The binder, an antibody Fv, covers a mostly β-strand face and an adjoining loop of its target, a translation elongation factor EFTu-like domain-containing protein from unclassified Archaea. This surface mixes polar side chains, notably glutamines, with exposed phenylalanines.

Target sequence: MGEFLIQSPFADGDEMVLQGIVQSGTVYIGTRLKLIGVEAAVISIEQFNKKISSASQGMNVGLRIKRVKDAEHLSDKIVEF

Starting design: VH: QVQLQQSRAELARPGASVKMSCKASGYTYRFTDMQWVKQRPGQALEWIGYIFPGNGYAKNNQKFKDKATLTADKSSSTAYMQLSSLTSDDSAVYYCARPGGEKEYWGQGTTLTVSS VL: DIVLTQSPAILSVTPGDSVSLSCRASQSINKMLHWYQQRSHESPRLLITYVSDLASGIPSRFSGNGSGTDFTLNINSVETEDFGMYFCQQDYYGRYTFGGGTKLEIK

This is the structural model for those sequences.
Amino acid sequence: MGEFLIQSPFADGDEMVLQGIVQSGTVYIGTRLKLIGVEAAVISIEQFNKKISSASQGMNVGLRIKRVKDAEHLSDKIVEF
Amino acid sequence: QVQLQQSRAELARPGASVKMSCKASGYTYRFTDMQWVKQRPGQALEWIGYIFPGNGYAKNNQKFKDKATLTADKSSSTAYMQLSSLTSDDSAVYYCARPGGEKEYWGQGTTLTVSS
Amino acid sequence: DIVLTQSPAILSVTPGDSVSLSCRASQSINKMLHWYQQRSHESPRLLITYVSDLASGIPSRFSGNGSGTDFTLNINSVETEDFGMYFCQQDYYGRYTFGGGTKLEIK
């Protein structure tokens, strides 16, 4: 169980990148983020253009997911995973 | 090849404002931030804040919230920092940096001198 | 704010010596500790990220270790190009702070 603070979402076609900071727990590829009204699986974890296998507490990373509706309101929100 | 090219040295009077720039080139990844740091002569680096140039989302270190304003122009791949109400304490070299990836990149620095 | 305290402030050595530089954090920062070199009149250069991961293009004579609050940068067999300032930096929870630096100088 963990939490992720979203700094800023970025659309990228039918995917998006959630830039943010791991508040607790560890994010892996396949981790499910509990967004408002939906779950989304992490496709990749990115630092700039570099892909990494996991992100631990305190790390600033981009989480790539399938694009979700109304994502612009996610800035500054904490989501559970 | 990645480059962060910063604007030329500035000379300003107390009370004025200056706006300096950091132009990124050599990469297309747009989902990351640009960091700004200050270094006074012989002193440690101080973190000013960051901006996501792709959408303009920015946060300042609380120490700099009334001093520095971070903006960006997505079409030119340029980040800007405006420093207001200048005092002699603002005399420093200012760096931009793009974190992440295999290698972290730093601009060459912009020297600001504030003198009466 | 997380304070990073570096010691010693100045380290005087002869080329070929092996040295260790210390950085202590005021609270646990997990592995979010990075090391930079700064030569006179130059931008900072990343040496080590996440405590022990060597940055691209950095010679293997540089290494890092530590965890939590106590971190070390090691330079095995100092070369003349290694003289200059060394800073630790943390970005735990996305907020940067920097140590005061260690000056590595020729004896």

Numbering runs sequentially along each chain rather than following an antibody scheme. All structures and changes in binding here are computed, not measured. Each round mutates the baseline, the best design so far.

## Round 1: CDR-H1 and CDR-L3

Relative to the starting design, heavy-chain Y29->K with light-chain Y93->F is predicted to strengthen the association with the target.

Heavy-chain Y29 hydrogen-bonds to target E46 and the F48 backbone, whereas K29 has no lasting partner. Light-chain F93 gives up the tyrosine's hydrogen bonds to target Q23 and Q57 but keeps its ring contacts and backbone bond to G58. Elsewhere, other CDR-H1 contacts lapse and light-chain D53 gains a salt bridge to target K50. That bridge may offset the losses, though neither mutation can be credited alone. Both enter the baseline.

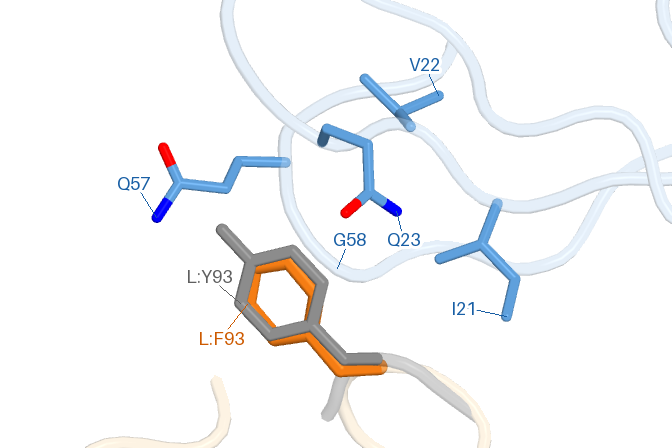
Light-chain Y93->F beside target Q23, Q57 and G58, with the old side chain gray, the new one orange and target residues blue. Throughout, dashed lines are the polar contacts of just the one model drawn; a bond that most other predictions lack is treated as absent in the text.

## Round 2: CDR-H2, CDR-L1 and CDR-L2

According to the prediction, the variant with heavy-chain N55->D and light-chain N30->D and Y50->H binds far worse than the baseline.

In the baseline, heavy-chain N55 hydrogen-bonds to target S8, S75 and the Q7 backbone, while light-chain N30 and Y50 bond to target S56 and Q47, respectively. The variant cannot be placed reliably, so its contacts are unknown. One possible cause is that aspartate lacks asparagine's side-chain hydrogen-bond donor. The baseline stays.

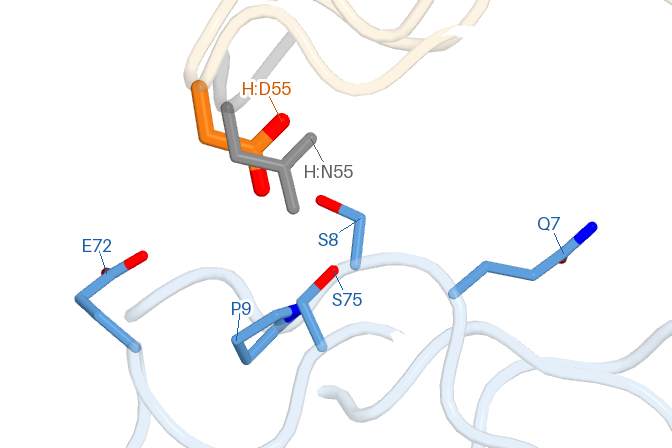
Heavy-chain N55->D, overlaid on the earlier pose, near target Q7, S8 and S75.

## Round 3: CDR-H1 and CDR-H3

Heavy-chain T32->S and P99->I in the binder greatly weaken predicted binding.

Both original residues rest against target F48, and neither replacement holds a stable contact. Serine lacks threonine's methyl group and isoleucine lacks proline's backbone constraint, so the pair probably loosens the seat for this exposed ring. Neither is kept.

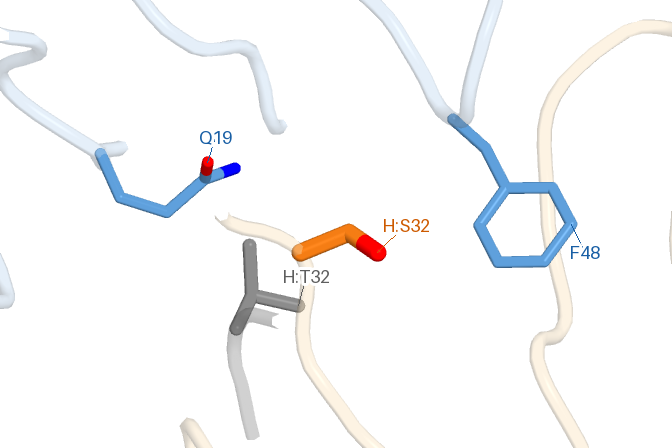
Heavy-chain T32->S with target Q19 and F48.

## Round 4: CDR-L3

Relative to the baseline, light-chain D91->N makes the modelled interaction much weaker.

Aspartate and asparagine both merely graze target G58, so direct contacts do not explain the loss. The charge may help organize the binder's own loops. D91 stays.

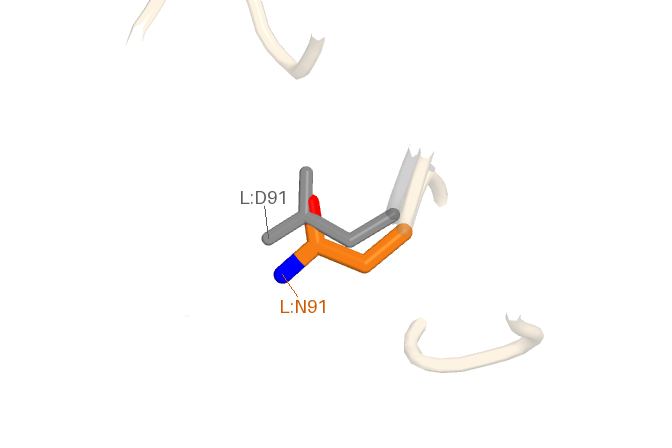
Light-chain D91->N, with no target residue near enough to draw.

## Round 5: CDR-H1 and CDR-H3

Predicted binding verdict for heavy-chain T32->L with G100->N: worsened.

Heavy-chain position 32 trades its contact with target F48 for a glancing one with F10, while position 100 remains at the fringe of F48. A new salt bridge from heavy-chain R30 to target E46 apparently does not compensate. The pair is dropped.

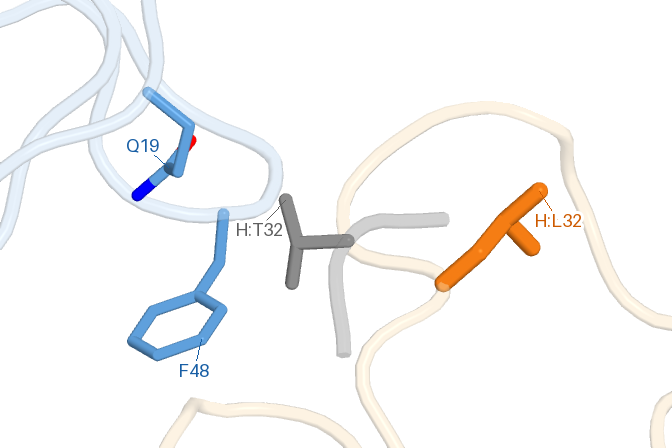
Heavy-chain T32->L with target Q19 and F48.

## Round 6: CDR-H1 and CDR-H3

Relative to the baseline, heavy-chain T32->L with K103->L leaves the predicted association about the same.

Heavy-chain L32 again leaves target F48, this time settling against F10, and L103 loses the lysine's faint contact with target N49. Heavy-chain F31 now meets target F48 and R30 bridges to target E46, but heavy-chain Y57 loses its hydrogen bond to target D76. Gains and losses seem to cancel, and the baseline is unchanged.

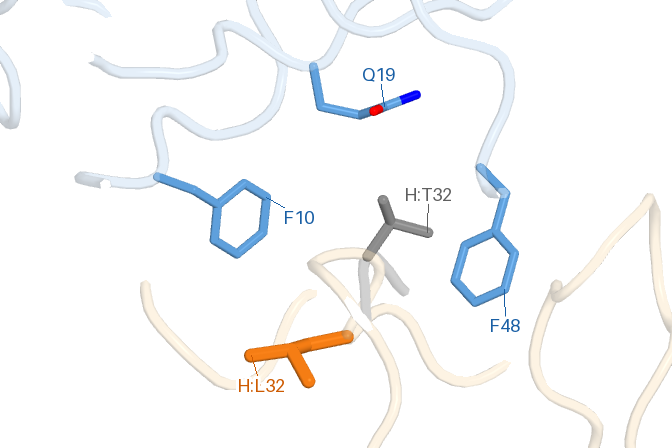
Heavy-chain T32->L among target F10, Q19 and F48.

## Round 7: CDR-H3 and CDR-L3

According to the prediction, the variant with heavy-chain P99->L and light-chain D91->S binds worse than the baseline.

Leucine, like isoleucine earlier, fails to reproduce the proline's contact with target F48. Serine only skims target G58, as aspartate does, but removes the same charge as in round 4. Either mutation could be responsible, and both are discarded.

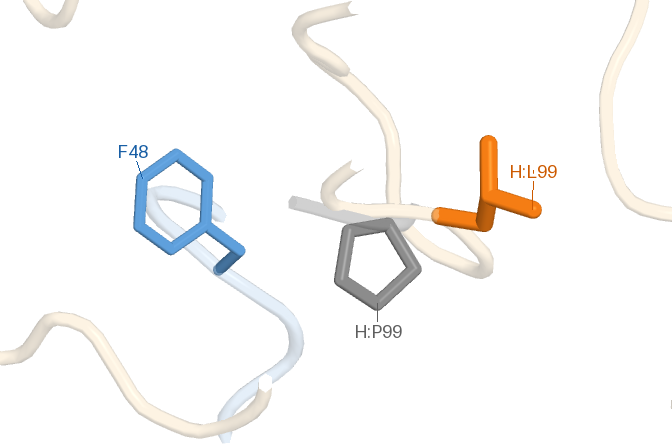
Heavy-chain P99->L beside target F48.

## Round 8: CDR-H2

Heavy-chain F52->Q in the binder sharply weakens computed binding.

The phenylalanine lies across target Q7, S8 and Q19, and with glutamine no dependable complex emerges. Although this patch is polar, it appears to suit a broad, flat ring better than a flexible amide. F52 is retained.

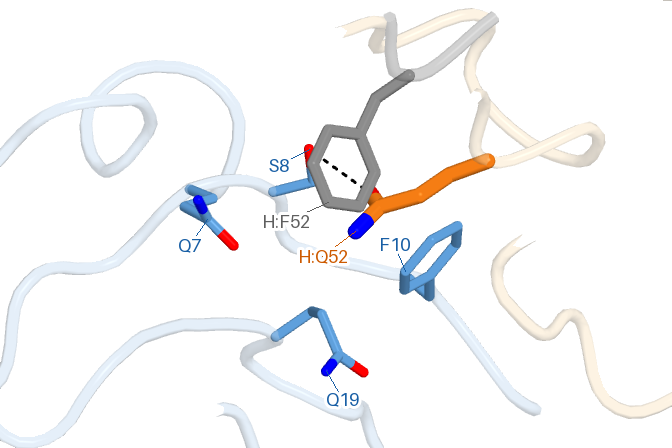
Heavy-chain F52->Q with target Q7, S8, F10 and Q19.

## Round 9: CDR-H1, CDR-H3 and CDR-L1

Relative to the baseline, heavy-chain F31->Y and G100->D with light-chain M32->Q make the predicted interaction stronger.

Heavy-chain F31 has no persistent contact in the baseline, but Y31 sits against target F10, V17 and Q19 and hydrogen-bonds to E46. Light-chain Q32 preserves the contact with target M59 and adds a hydrogen bond to N60. Heavy-chain D100 has no steady partner, while heavy-chain K29 gains a salt bridge to target E46 and a hydrogen bond to N49. The tyrosine and glutamine plausibly help by combining close fit with a polar tip, though their effects are not isolated. All three mutations join the baseline.

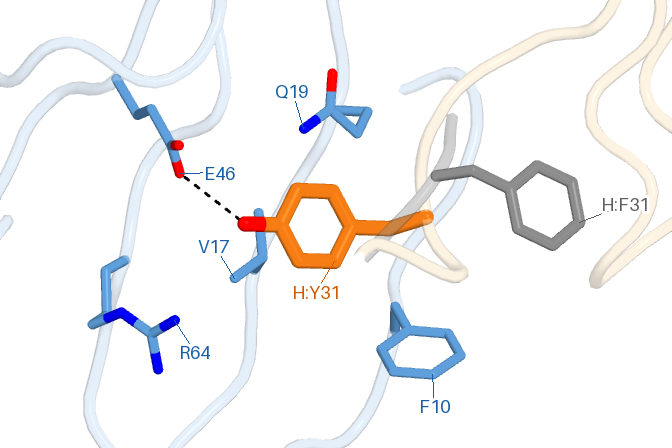
Heavy-chain F31->Y among target F10, V17, Q19 and E46.

## Round 10: CDR-H3 and CDR-L3

Predicted binding verdict for heavy-chain K103->R with light-chain F93->G: greatly worsened.

Lysine and arginine alike only brush target F48. Glycine keeps the backbone bond to target G58 but has no ring to cover Q23, Q57 and G58, which makes it the likelier cause. Heavy-chain Y31 also loses touch with target Q19. Neither mutation is kept.

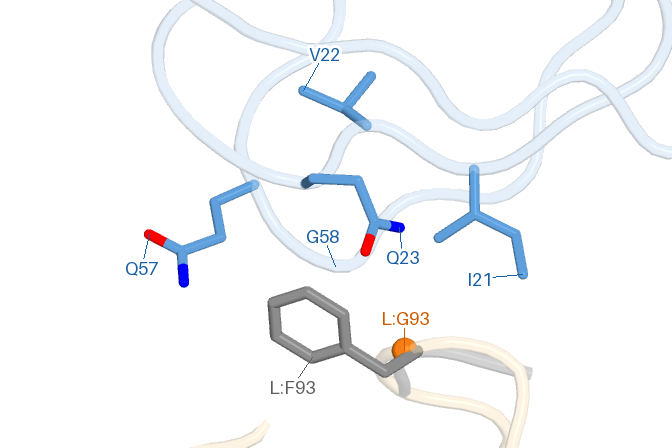
Light-chain F93->G beside target Q23, Q57 and G58.

## Round 11: CDR-H1, CDR-H2 and CDR-L3

Relative to the baseline, heavy-chain R30->G and N55->W with light-chain F93->R are predicted to weaken the association severely.

The mutations replace an arginine leaning on target F10, an asparagine bonded to target Q7, S8 and S75, and the ring over target G58. Tryptophan may be too bulky for the asparagine's polar niche, but the variant's placement is too uncertain to tell. The baseline stands.

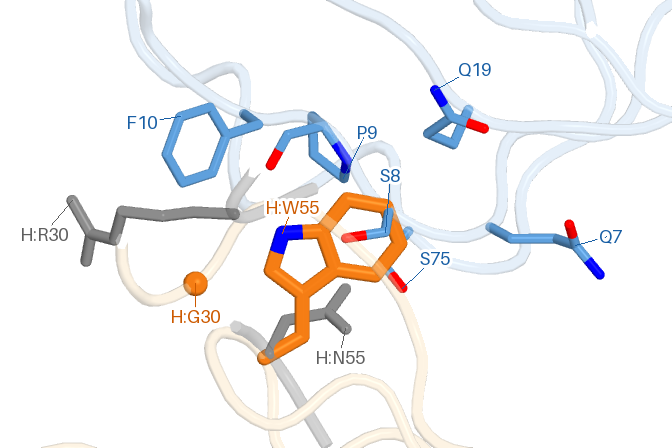
Heavy-chain N55->W and R30->G, overlaid on the earlier pose, near target Q7, S8, F10 and S75.

## Round 12: CDR-L3

According to the prediction, the light-chain Y92->S, F93->S and G94->K variant binds far worse than the baseline.

Both original rings contact target G58, and the glycine lies just within reach of target I21. No trustworthy bound arrangement results. Serines presumably cover too little surface, and lysine may crowd the loop. All three are dropped.

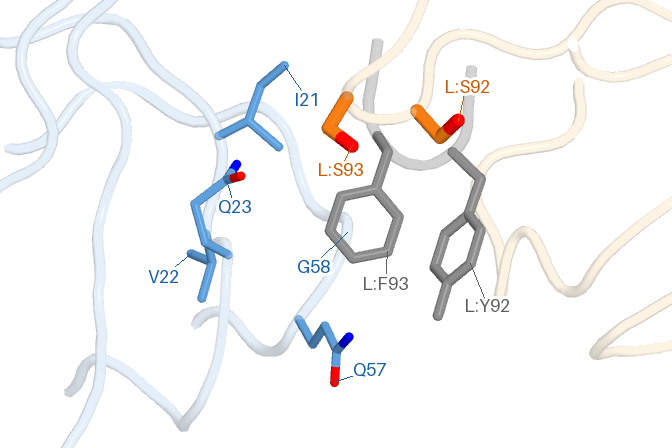
Light-chain F93->S and Y92->S with target Q23, Q57 and G58.

## Round 13: CDR-H2 and CDR-L3

Heavy-chain F52->H with light-chain F93->Y and G94->S in the binder greatly weakens modelled binding.

The new contacts cannot be read, because the variant finds no convincing position. Tyrosine at light-chain 93 fits against target Q23, Q57 and G58 in the starting design, so suspicion falls more on the smaller, more polar histidine over target Q7, S8 and Q19, or on the lost glycine. The baseline is unchanged.

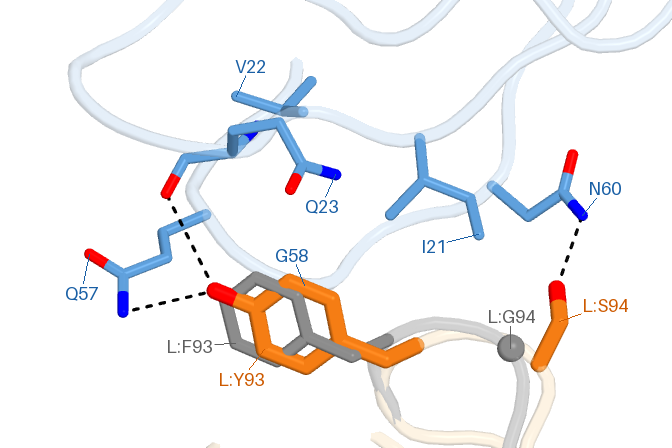
Light-chain F93->Y and G94->S near target I21, Q23, Q57, G58 and N60.

## Round 14: CDR-H2, CDR-L2 and CDR-L3

Relative to the baseline, heavy-chain Y50->N with light-chain D53->E and F93->I makes the computed interaction much weaker.

The shorter asparagine loses the tyrosine's hydrogen bond to target Q7. Glutamate keeps the charge but not the salt bridge to target K50, suggesting that geometry matters there. Isoleucine holds target G58 but no longer covers Q23 and Q57. New CDR-H3 contacts with target N49 and K50 seem insufficient to make up the difference, and the set is discarded.

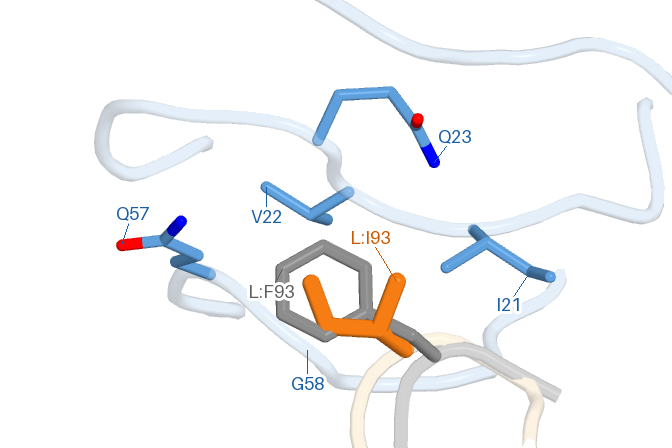
Light-chain F93->I beside target Q23, Q57 and G58.

## Round 15: CDR-H2

Predicted binding verdict for heavy-chain F52->Y: improved.

Tyrosine covers target Q7, S8 and Q19, as phenylalanine does. Elsewhere, heavy-chain E102 and E104 come against target K50 and F48, respectively, while hydrogen bonds from heavy-chain K29 to target N49 and light-chain Q32 to target N60 disappear. The hydroxyl may suit the polar surroundings, but it makes no hydrogen bond to the target, so the contacts leave the gain partly unexplained. Y52 enters the baseline.

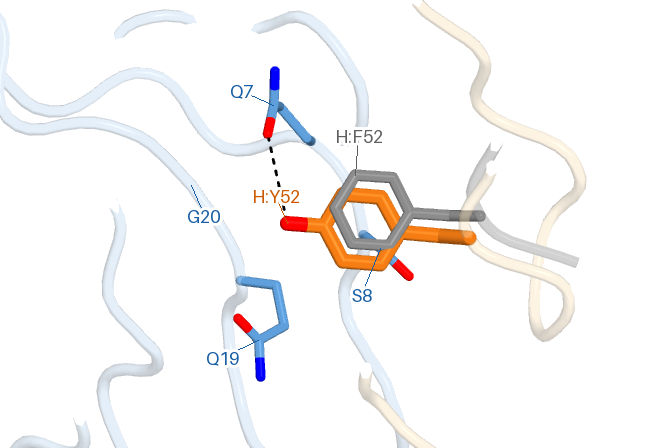
Heavy-chain F52->Y with target Q7, S8, Q19 and G20.

## Round 16: CDR-H2, CDR-H3 and CDR-L2

Relative to the baseline, heavy-chain Y52->L and P99->A with light-chain Y50->R are predicted to weaken the association greatly.

Leucine leaves target Q7, S8 and Q19 for F10, and nearby heavy-chain N55 loses its bond to the target Q7 backbone. Alanine gives up target F48, and arginine moves from target Q47 and F48 to M59. Disturbing both the strand face and the loop probably accounts for the drop. None is carried forward.

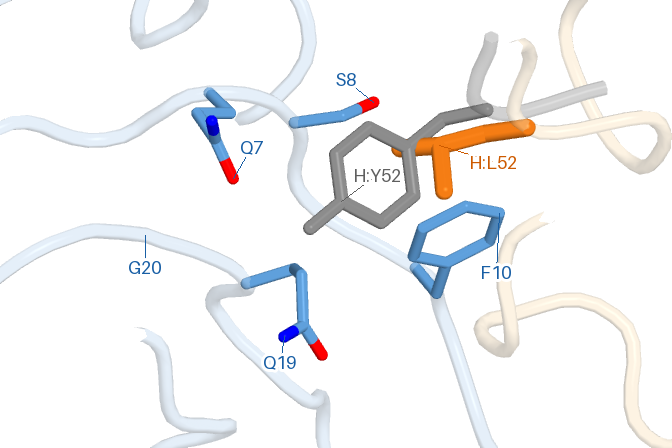
Heavy-chain Y52->L with target Q7, S8, F10 and Q19.

## The resulting design

The best design comes from round 15 and is predicted to bind far better than the start. It carries heavy-chain Y29->K, F31->Y, F52->Y and G100->D, with light-chain M32->Q and Y93->F, and its interface is modelled with confidence.

Final sequence: VH: QVQLQQSRAELARPGASVKMSCKASGYTKRYTDMQWVKQRPGQALEWIGYIYPGNGYAKNNQKFKDKATLTADKSSSTAYMQLSSLTSDDSAVYYCARPDGEKEYWGQGTTLTVSS VL: DIVLTQSPAILSVTPGDSVSLSCRASQSINKQLHWYQQRSHESPRLLITYVSDLASGIPSRFSGNGSGTDFTLNINSVETEDFGMYFCQQDYFGRYTFGGGTKLEIK

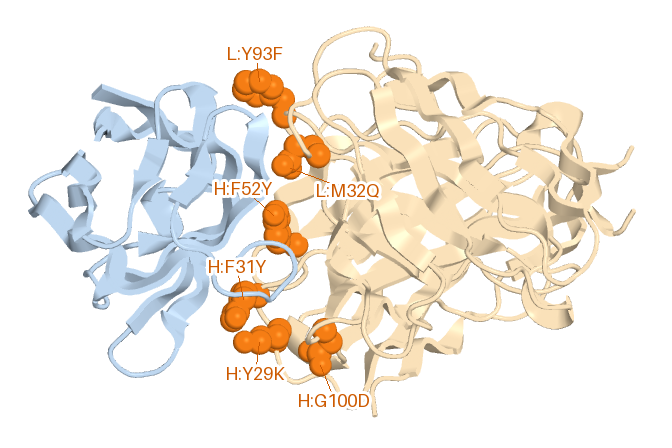
The whole final complex, with the target pale blue, the binder pale orange and side chains that differ from the start as orange spheres.

The predictions favor aromatic rings spread over the target's strands. Heavy-chain 52 does best with tyrosine, followed by phenylalanine, over target Q7, S8 and Q19. Tyrosine at heavy-chain 31 covers target F10 and V17 while bonding to E46, and phenylalanine at light-chain 93 spans target Q23, Q57 and G58. Heavy-chain Y50, N55 and Y57 supply hydrogen bonds around target Q7, S8, S75 and D76.

At the target's loop, the favored designs enclose F48 with heavy-chain P99 and light-chain L46, T49 and Y50. They also keep light-chain D91 and G94, whose backbones bond to target N60 in the final model.

The clearest things to avoid are glutamine at heavy-chain 52 and asparagine at light-chain 91, each tested alone. Less directly, since the mutations come in combination, the predictions disfavor replacing heavy-chain N55 or P99, replacing light-chain Y50 or G94, and removing the ring at light-chain 93.